Substitutions in an antibody Fv designed against an Anaerococcus protein

The target, a putative Se/S carrier protein-like domain-containing protein from Anaerococcus (possibly one domain of it): MLGEDFVLFSFEKFEDPAAALDKLKNFDKARLIPLPPEIDAGCGYALRIREKDLTKALAILEESDYDGIFLMERDKNGRRVISSYVF

The starting antibody Fv: VH: QVQLVQSGAEVKKPGSSVKVSCKASGGSLDDYVISWVRQAPGQGLEYLGWIIPEIGKTKYNEKFKGRVTITADKSTSTAYMELSSLRSEDTAVYYCARNDLYAYLGPGAFDYWGQGTMVTVSS VL: DVVMTQSPLSLPVTLGQPASISCRSSQSLKNPGIIQQLYWFQQRPGQSPRRLIYKVSNRDSGVPDRFSGSGSGTDFTLKISRVEAEDVGVYYCMQLLKQRYTFGQGTKLEIK

Here is the predicted structure of the unmutated complex.
Amino acid sequence: MLGEDFVLFSFEKFEDPAAALDKLKNFDKARLIPLPPEIDAGCGYALRIREKDLTKALAILEESDYDGIFLMERDKNGRRVISSYVF
Amino acid sequence: QVQLVQSGAEVKKPGSSVKVSCKASGGSLDDYVISWVRQAPGQGLEYLGWIIPEIGKTKYNEKFKGRVTITADKSTSTAYMELSSLRSEDTAVYYCARNDLYAYLGPGAFDYWGQGTMVTVSS
Amino acid sequence: DVVMTQSPLSLPVTLGQPASISCRSSQSLKNPGIIQQLYWFQQRPGQSPRRLIYKVSNRDSGVPDRFSGSGSGTDFTLKISRVEAEDVGVYYCMQLLKQRYTFGQGTKLEIK
């Protein structure tokens, strides 16, 4: 969807993405995606959620459930841009 | 205009604990992250951890894990940092700082800082 | 852990002359397509830190245009084109990777 931003969780262990997604199974548009090559992590899958759902996701996920958090957005030319999520 | 107002200076003995407060005036803590940073005399800035007050979620610098506890009280718009088992090397000015939780609200980290709280640990 | 190393640690400057402060990270902050989270803060004597530059090169509101940030990967620079008396203080770089913040040691800028 044009203009909708997503948050990605990265993972160190192969089994962790599916477990995290299971905790968020009722989140709209939550899914596993191949880890964008911009992100350096031990596992080749990321968990994507809508940015507006970040607070709800963090209330459910524990620190041990993921490795990092990233913002995925589109620039003016439609190109994917990924950055470390800022807290 | 939001201001972060911290509690006053403290003098503590080794082995004790200190709890520093950080009150956000002029607004709620919703949609914000409160971070804690310290600065030893004549030294640089050192990150301690953060809290998302809306949900109580925290993250700590591993160096301080087990000694630092960060909390928040949304009804008073106040965050707290408690450091236990104090040592002389914990003597520092302790700052709170604010980030917008969501990227669409602001451009990044640490846009507002408290005035600092001097904590002196001496025998 | 990402270590941020600043140079010089002490920077005496004549009023009206340029100043340049270097910040080097122990890990690259760059991969293709990632916006680098590199910040600069100013701490005037007796004051709290103040954000000057966010995301490498963006000046915060109210920051004079004599301040500029640049760099990529491991090497970042803060420049002041003409130093003024109110620029005295300590300057810190800071990075963010995976929600972990680390600061450089600071650079103390003084007027000769």

Numbering is sequential along each chain. Binder residues carry the label VH or VL, and unlabelled residues are the target's. The structures and binding effects described here, however plausible, were computed and never measured.

The site included the target's last residues, a strand from V81 to S84 running into Y85, V86 and F87. VH faced a helix bearing E51, T55, L58 and A59, while VL faced the strand, D67 and the loop around E38. Both chains met at F87. Each variant was made from the best design so far, called the working design, and compared with it.

1. VH N99→D changed a CDR-H3 asparagine that lay against F87 and hydrogen-bonded to its backbone. The substitution was predicted to weaken binding greatly and was dropped. No reliable bound structure emerged. Aspartate has nearly the same shape, so the likely costs were a negative charge beside F87 and the loss of a hydrogen-bond donor.

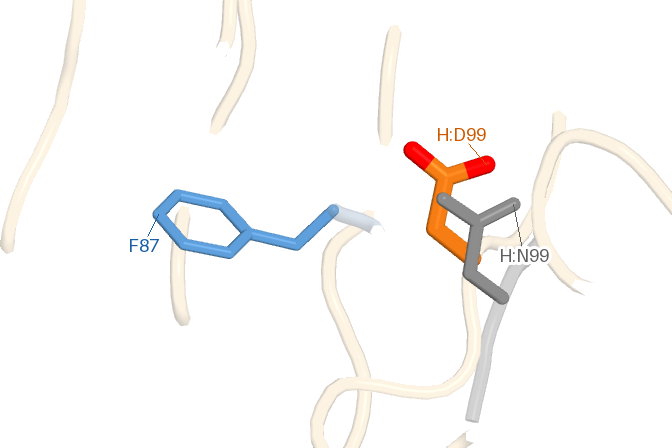
VH N99→D beside F87, with the old side chain in gray, the new one in orange and the target in blue. Throughout, dashed lines are the polar contacts of just the one model drawn; some don't hold up in repeat predictions, and the text doesn't count them.

2. VL I35→Q came with VL Q99→Y. The CDR-L1 isoleucine had touched V81 and paired backbones with I82, and the CDR-L3 glutamine had touched I69 and F87 and hydrogen-bonded to the backbones of I69 and Y85. The computed verdict was detrimental, and neither was kept. The variant could not be placed with confidence. Either a polar group against V81 or a bulky ring in place of the amide could have been responsible.

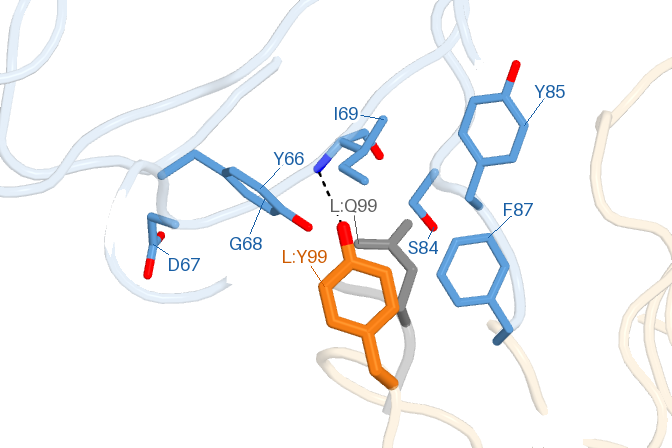
VL Q99→Y near D67, I69, Y85 and F87.

3. VH N99→H was paired with VL I34→L, replacing the asparagine at F87 and a CDR-L1 isoleucine that rested on E38 and I82. Computationally, this variant bound more favorably, and it became the working design. The histidine touched both V86 and F87, without the old hydrogen bond, and the leucine added F70 and S83 to the existing contacts. VH K59 stopped packing against E63. Broader packing probably explained the gain, though neither substitution was tested alone.

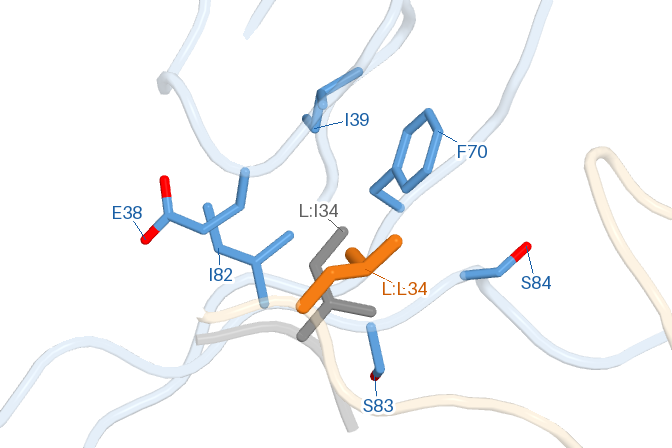
VL I34→L among E38, F70, I82 and S83.

4. VH L101→S replaced a CDR-H3 leucine whose side chain pressed against F87 and whose backbone hydrogen-bonded to Y85. The model indicated a much weaker interface, so leucine stayed. There was no dependable structure to inspect. Serine can in principle make the same backbone bond, which pointed to the loss of hydrophobic cover over F87.

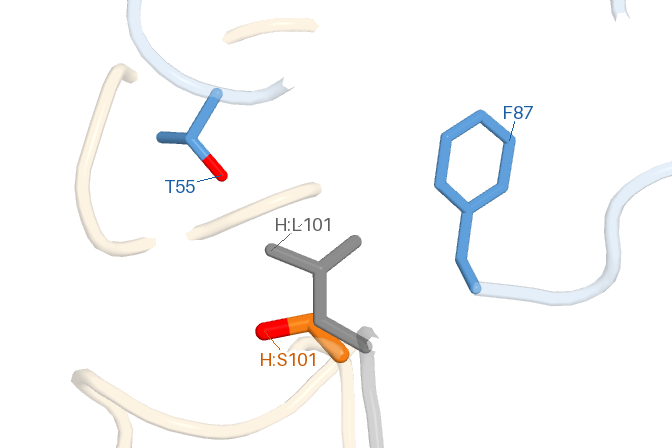
VH L101→S with T55 and F87.

5. VH V33→A shortened a CDR-H1 side chain that also touched F87. Its effect was a steep fall in predicted affinity, and it was set aside. The binding geometry was uncertain, but removing two methyl groups plausibly left a gap beside the target's aromatic ring.

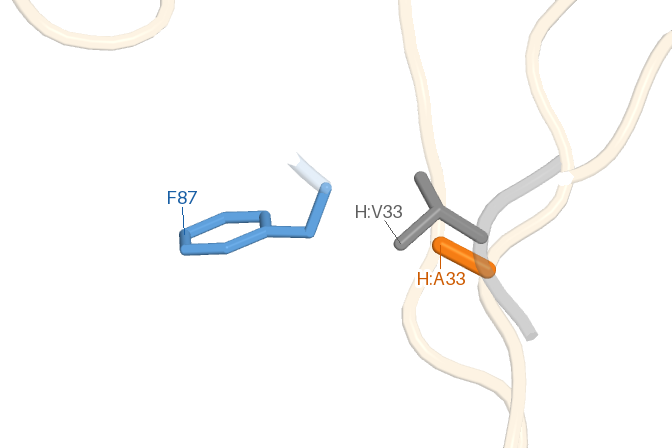
VH V33→A beside F87.

6. VH K57→R was combined with VL I35→Q. The CDR-H2 lysine had lain along L58 and hydrogen-bonded to the L61 backbone, while the isoleucine had touched V81 and S83 and paired with I82. Versus the working design, this variant was expected to be a far weaker binder and was discarded. It gave no trustworthy complex. Both variants containing VL I35→Q had lost ground, suggesting a preference for a nonpolar side chain against the strand, although each carried a second change.

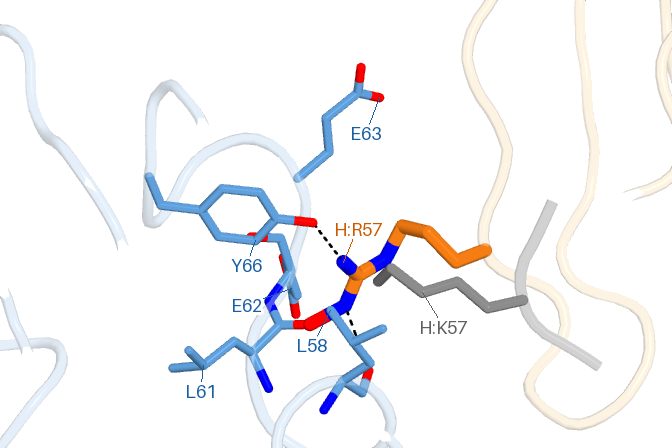
VH K57→R near L58, L61 and E63.

7. VH I55→R and VL K98→Y replaced a CDR-H2 isoleucine seated on L58 and A59 and a CDR-L3 lysine that made a salt bridge with D67 and a backbone hydrogen bond to S84. Together they were predicted to weaken binding severely, and neither was retained. No clear bound arrangement was found. A charge on the helix's nonpolar patch and the loss of the salt bridge were both possible causes.

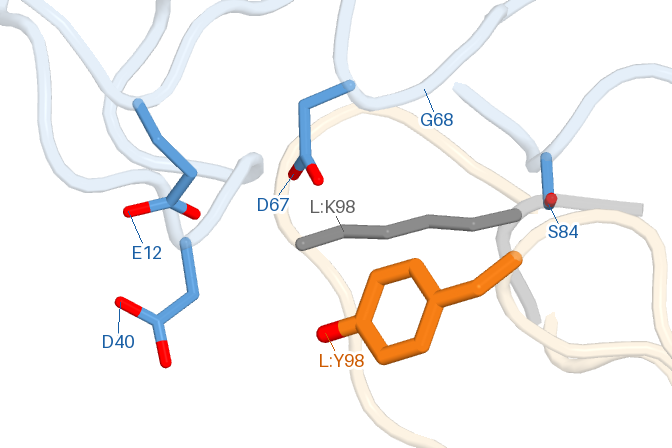
VL K98→Y, laid onto the earlier design's pose, near D40, D67 and S84.

8. VH I55→L came with VH D100→P. The isoleucine had touched L58 and A59, whereas the CDR-H3 aspartate had no consistent target contact. The computed verdict was strongly beneficial, and both entered the working design. Leucine reached T55 as well as L58 and A59, while proline stayed off the target. Elsewhere, VL N31 moved its hydrogen bond from the E38 backbone to that of P37 and touched D40, and VL K55 formed a salt bridge with E73. VL K98 lost its bridge to D67, and VL Q99 its bond to I69. Leucine may have fitted the helix better, and proline may have stiffened CDR-H3 in a useful shape, but their shares could not be separated.

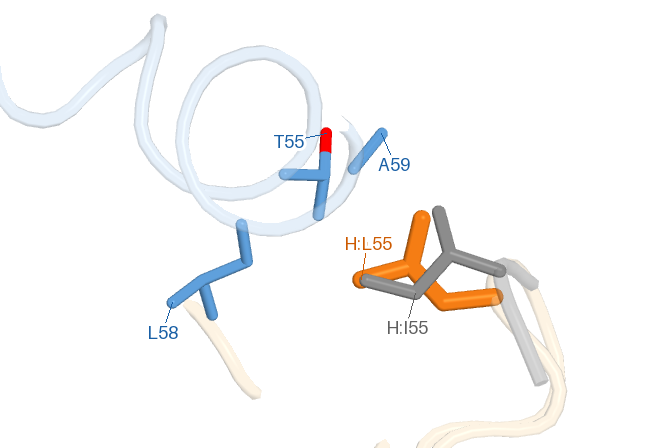
VH I55→L against T55, L58 and A59.

9. VL Y39→A and VL Y101→V removed two aromatic rings. The first, in CDR-L1, had only grazed V86, and the second, in CDR-L3, had touched F87 and hydrogen-bonded to its backbone. Computationally, the variant bound comparably to the working design, which was left unchanged. Neither new residue kept a regular target contact. VH P100 met V86 in place of VH H99, and a salt bridge between VH K59 and E63 appeared as the one between VL K55 and E73 disappeared. Either the tyrosines contributed little or these adjustments compensated.

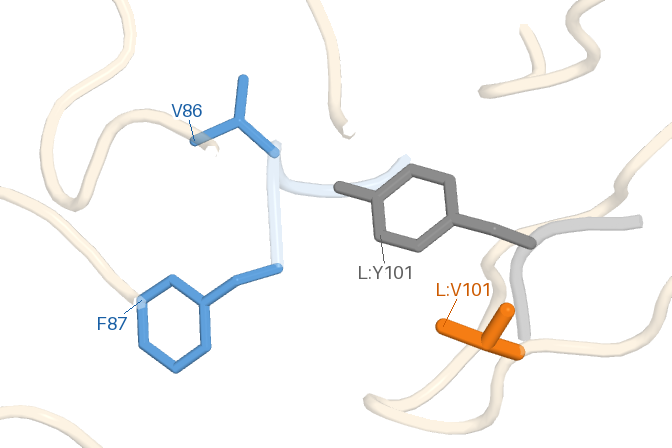
VL Y101→V beside V86 and F87.

10. VH L101→R put a long, charged side chain in place of the leucine that covered F87 and bonded through its backbone to Y85. According to the model, the interface weakened sharply, and the variant was dropped without a credible bound structure. With both serine and arginine faring badly, this position appeared to need a nonpolar side chain.

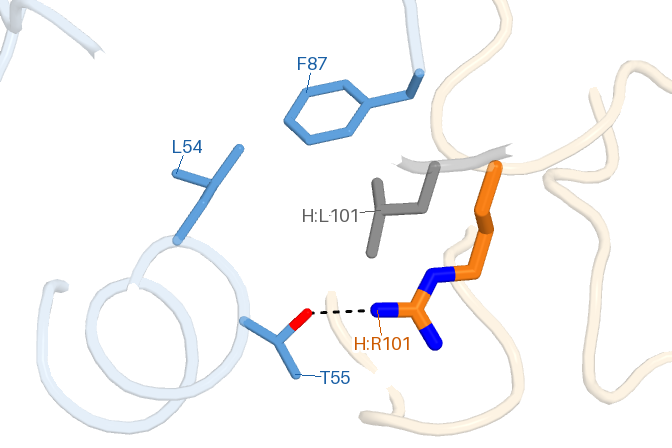
VH L101→R with L54, T55 and F87.

11. VH L55→I was joined by VL G33→N. The leucine had rested on T55, L58 and A59, and the CDR-L1 glycine had brushed E38 and I82. The pair lowered predicted affinity and was not carried forward. Both new residues kept the same neighbours, so local contacts did not explain the decline. Farther away, VL Q99 gained contacts with Y85 and F87, while VL N31 left D40 and VL K55 lost its salt bridge. The result was consistent with leucine suiting the helix better, but losing a flexible glycine could also have mattered.

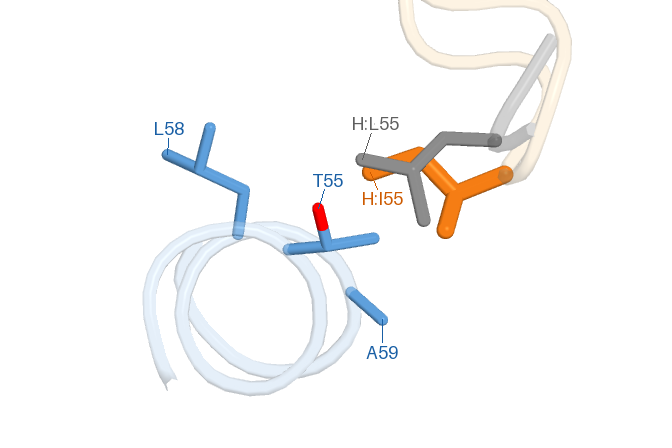
VH L55→I against T55, L58 and A59.

12. VH W50→F put a smaller ring in place of a CDR-H2 tryptophan that lay against F87. Versus the working design, this was predicted to be the weaker binder, so tryptophan remained. Phenylalanine still touched F87, and VL Q99 now did too, but VL N31 shifted its bond back to E38 and left D40, and VL Q37 left V86. The larger ring probably enclosed F87 more fully.

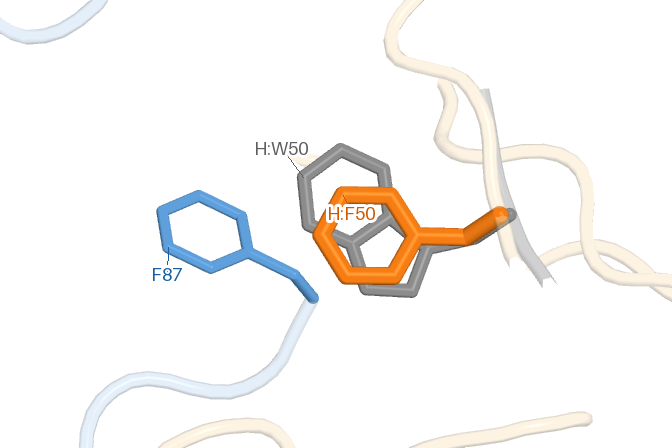
VH W50→F beside F87.

13. VL L29→P altered a CDR-L1 residue with no lasting hold on the target. The substitution was predicted to strengthen binding and joined the working design. Proline made no regular contact either, but its neighbours gained some: VL K30 met D40, and VL N31 hydrogen-bonded to the I39 backbone. VL Q37 stopped packing against V86. Because proline restricts backbone rotation, it may have held CDR-L1 in a shape that matched the target's loop.

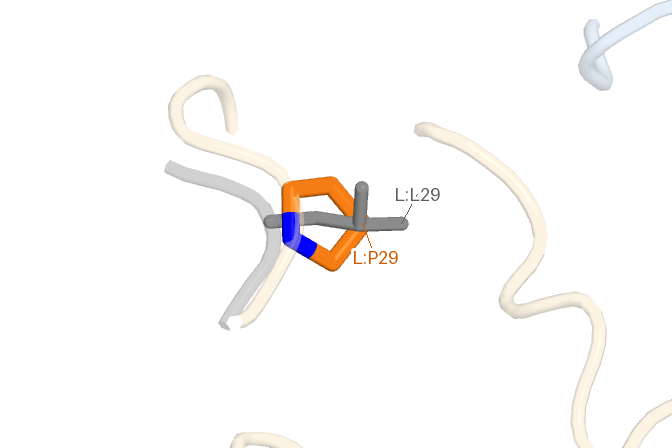
VL L29→P, with no target residue close enough to be drawn.

14. VL L34→N replaced the leucine nestled among E38, F70, I82 and S83. The computed verdict was strongly detrimental, and leucine was retained. The complex could not be modelled reliably. Asparagine is close to leucine in size, but its amide would probably have given up water without finding partners on the side chains of F70 and I82.

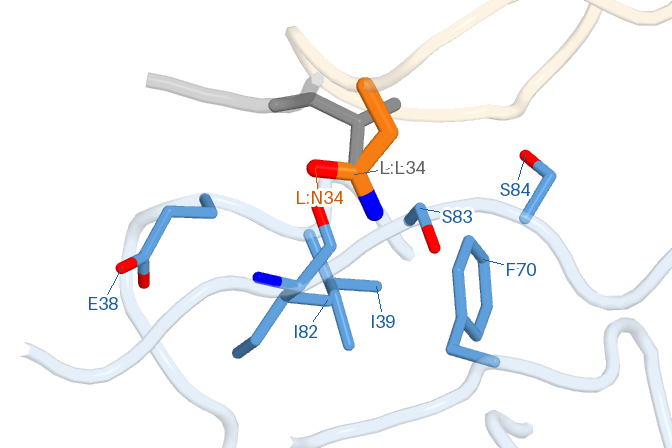
VL L34→N among E38, F70, I82 and S83.

15. VH Y102→W accompanied VL Y39→N. The CDR-H3 tyrosine had touched E51 and K52 and hydrogen-bonded to T55, and the VL tyrosine had just reached V86. Computationally, the variant bound far less favorably than the working design and was rejected. Tryptophan spread over E51, K52, L54 and T55 but lacked the hydrogen bond, and asparagine sat clear of the target. Among other shifts, VH E54 left T55 and VH K59 gained a salt bridge with E63. Since VL Y39→A had been tolerated in another pairing, the lost bond to T55 was a reasonable suspect, though it was not isolated.

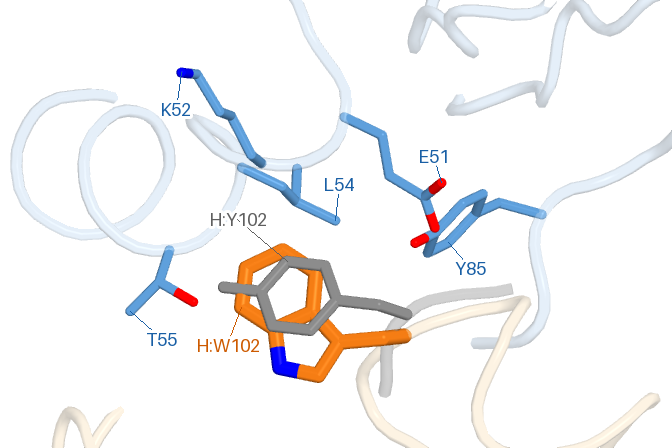
VH Y102→W along E51, K52, L54 and T55.

16. VL K30→Y and VL Y101→L replaced the lysine lying against D40 and the tyrosine that touched F87 and bonded to its backbone. The model showed a greatly weakened interface, and neither was kept. The new tyrosine lay on F70 and S84 instead of D40, and the leucine made no steady contact. Among other changes, VL N31 traded its bond to I39 for one to E38. Valine had been tolerated in place of VL Y101 in an earlier pair, so disturbance of CDR-L1 seemed the likelier cause, without clearing the leucine.

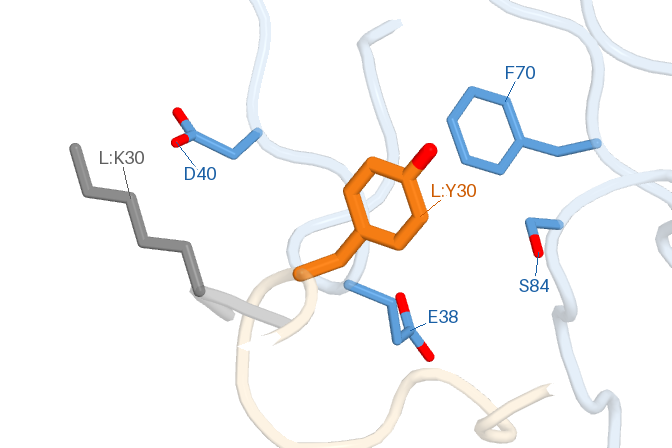
VL K30→Y near E38, D40, F70 and S84.

17. VH A103→P and VH Y104→W changed adjacent CDR-H3 residues. The alanine had touched L71 and hydrogen-bonded through its backbone to E51, and the tyrosine had leaned on E51. The effect was a large drop in predicted affinity, and the working design stood. Both new residues touched E51, but the hydrogen bond and the L71 contact were gone, and VH Y102 left K52. Proline has no backbone NH to donate, which offered a likely explanation, although tryptophan's bulk may have contributed.

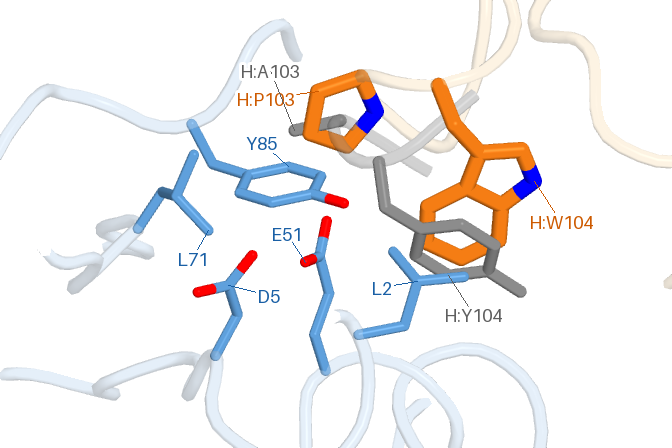
VH A103→P and VH Y104→W near E51, L71 and Y85.

The best design overall was variant 13, which carried VH I55→L, VH N99→H, VH D100→P, VL L29→P and VL I34→L. It was predicted to bind far better than the start, and its interface was modelled with confidence.

Its sequence: VH: QVQLVQSGAEVKKPGSSVKVSCKASGGSLDDYVISWVRQAPGQGLEYLGWIIPELGKTKYNEKFKGRVTITADKSTSTAYMELSSLRSEDTAVYYCARHPLYAYLGPGAFDYWGQGTMVTVSS VL: DVVMTQSPLSLPVTLGQPASISCRSSQSPKNPGLIQQLYWFQQRPGQSPRRLIYKVSNRDSGVPDRFSGSGSGTDFTLKISRVEAEDVGVYYCMQLLKQRYTFGQGTKLEIK

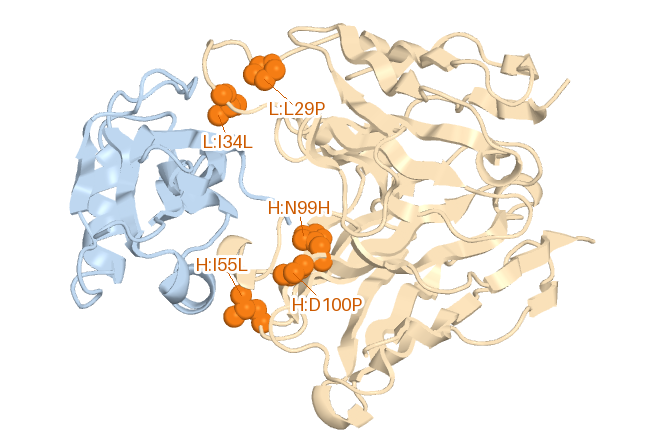
The whole final complex, with the target in pale blue, the binder in pale orange and the side chains that differ from the start as orange spheres.

Above all, the predictions favored a close, uncharged enclosure for F87, built from VH V33, VH W50, VH I52, VH H99 and VH L101. They preferred a large aromatic at VH 50 and aliphatic side chains at VH 33 and VH 101. Shrinking any of these three, or introducing a charge at VH 99 or VH 101, was costly. VL Y101 also touched F87 but was replaceable in one pairing.

On the helix, the favored design had leucine at VH 55 over L58 and A59, a tyrosine at VH 102 that bonded to T55, and a small residue at VH 103 with its backbone NH free for E51. On the other side, it had leucine at VL 34 against F70 and I82, a nonpolar VL I35 along the strand, and polar VL K30 and VL N31 facing the loop from P37 to D40.

Proline appeared in improved variants at VH 100 and VL 29, where it sat beside the contacting residues and may have steadied them. The predictions argued against proline where the backbone donated a hydrogen bond, against polar side chains on the hydrophobic patches, and against assuming that a larger side chain helps simply because it touches more of the target.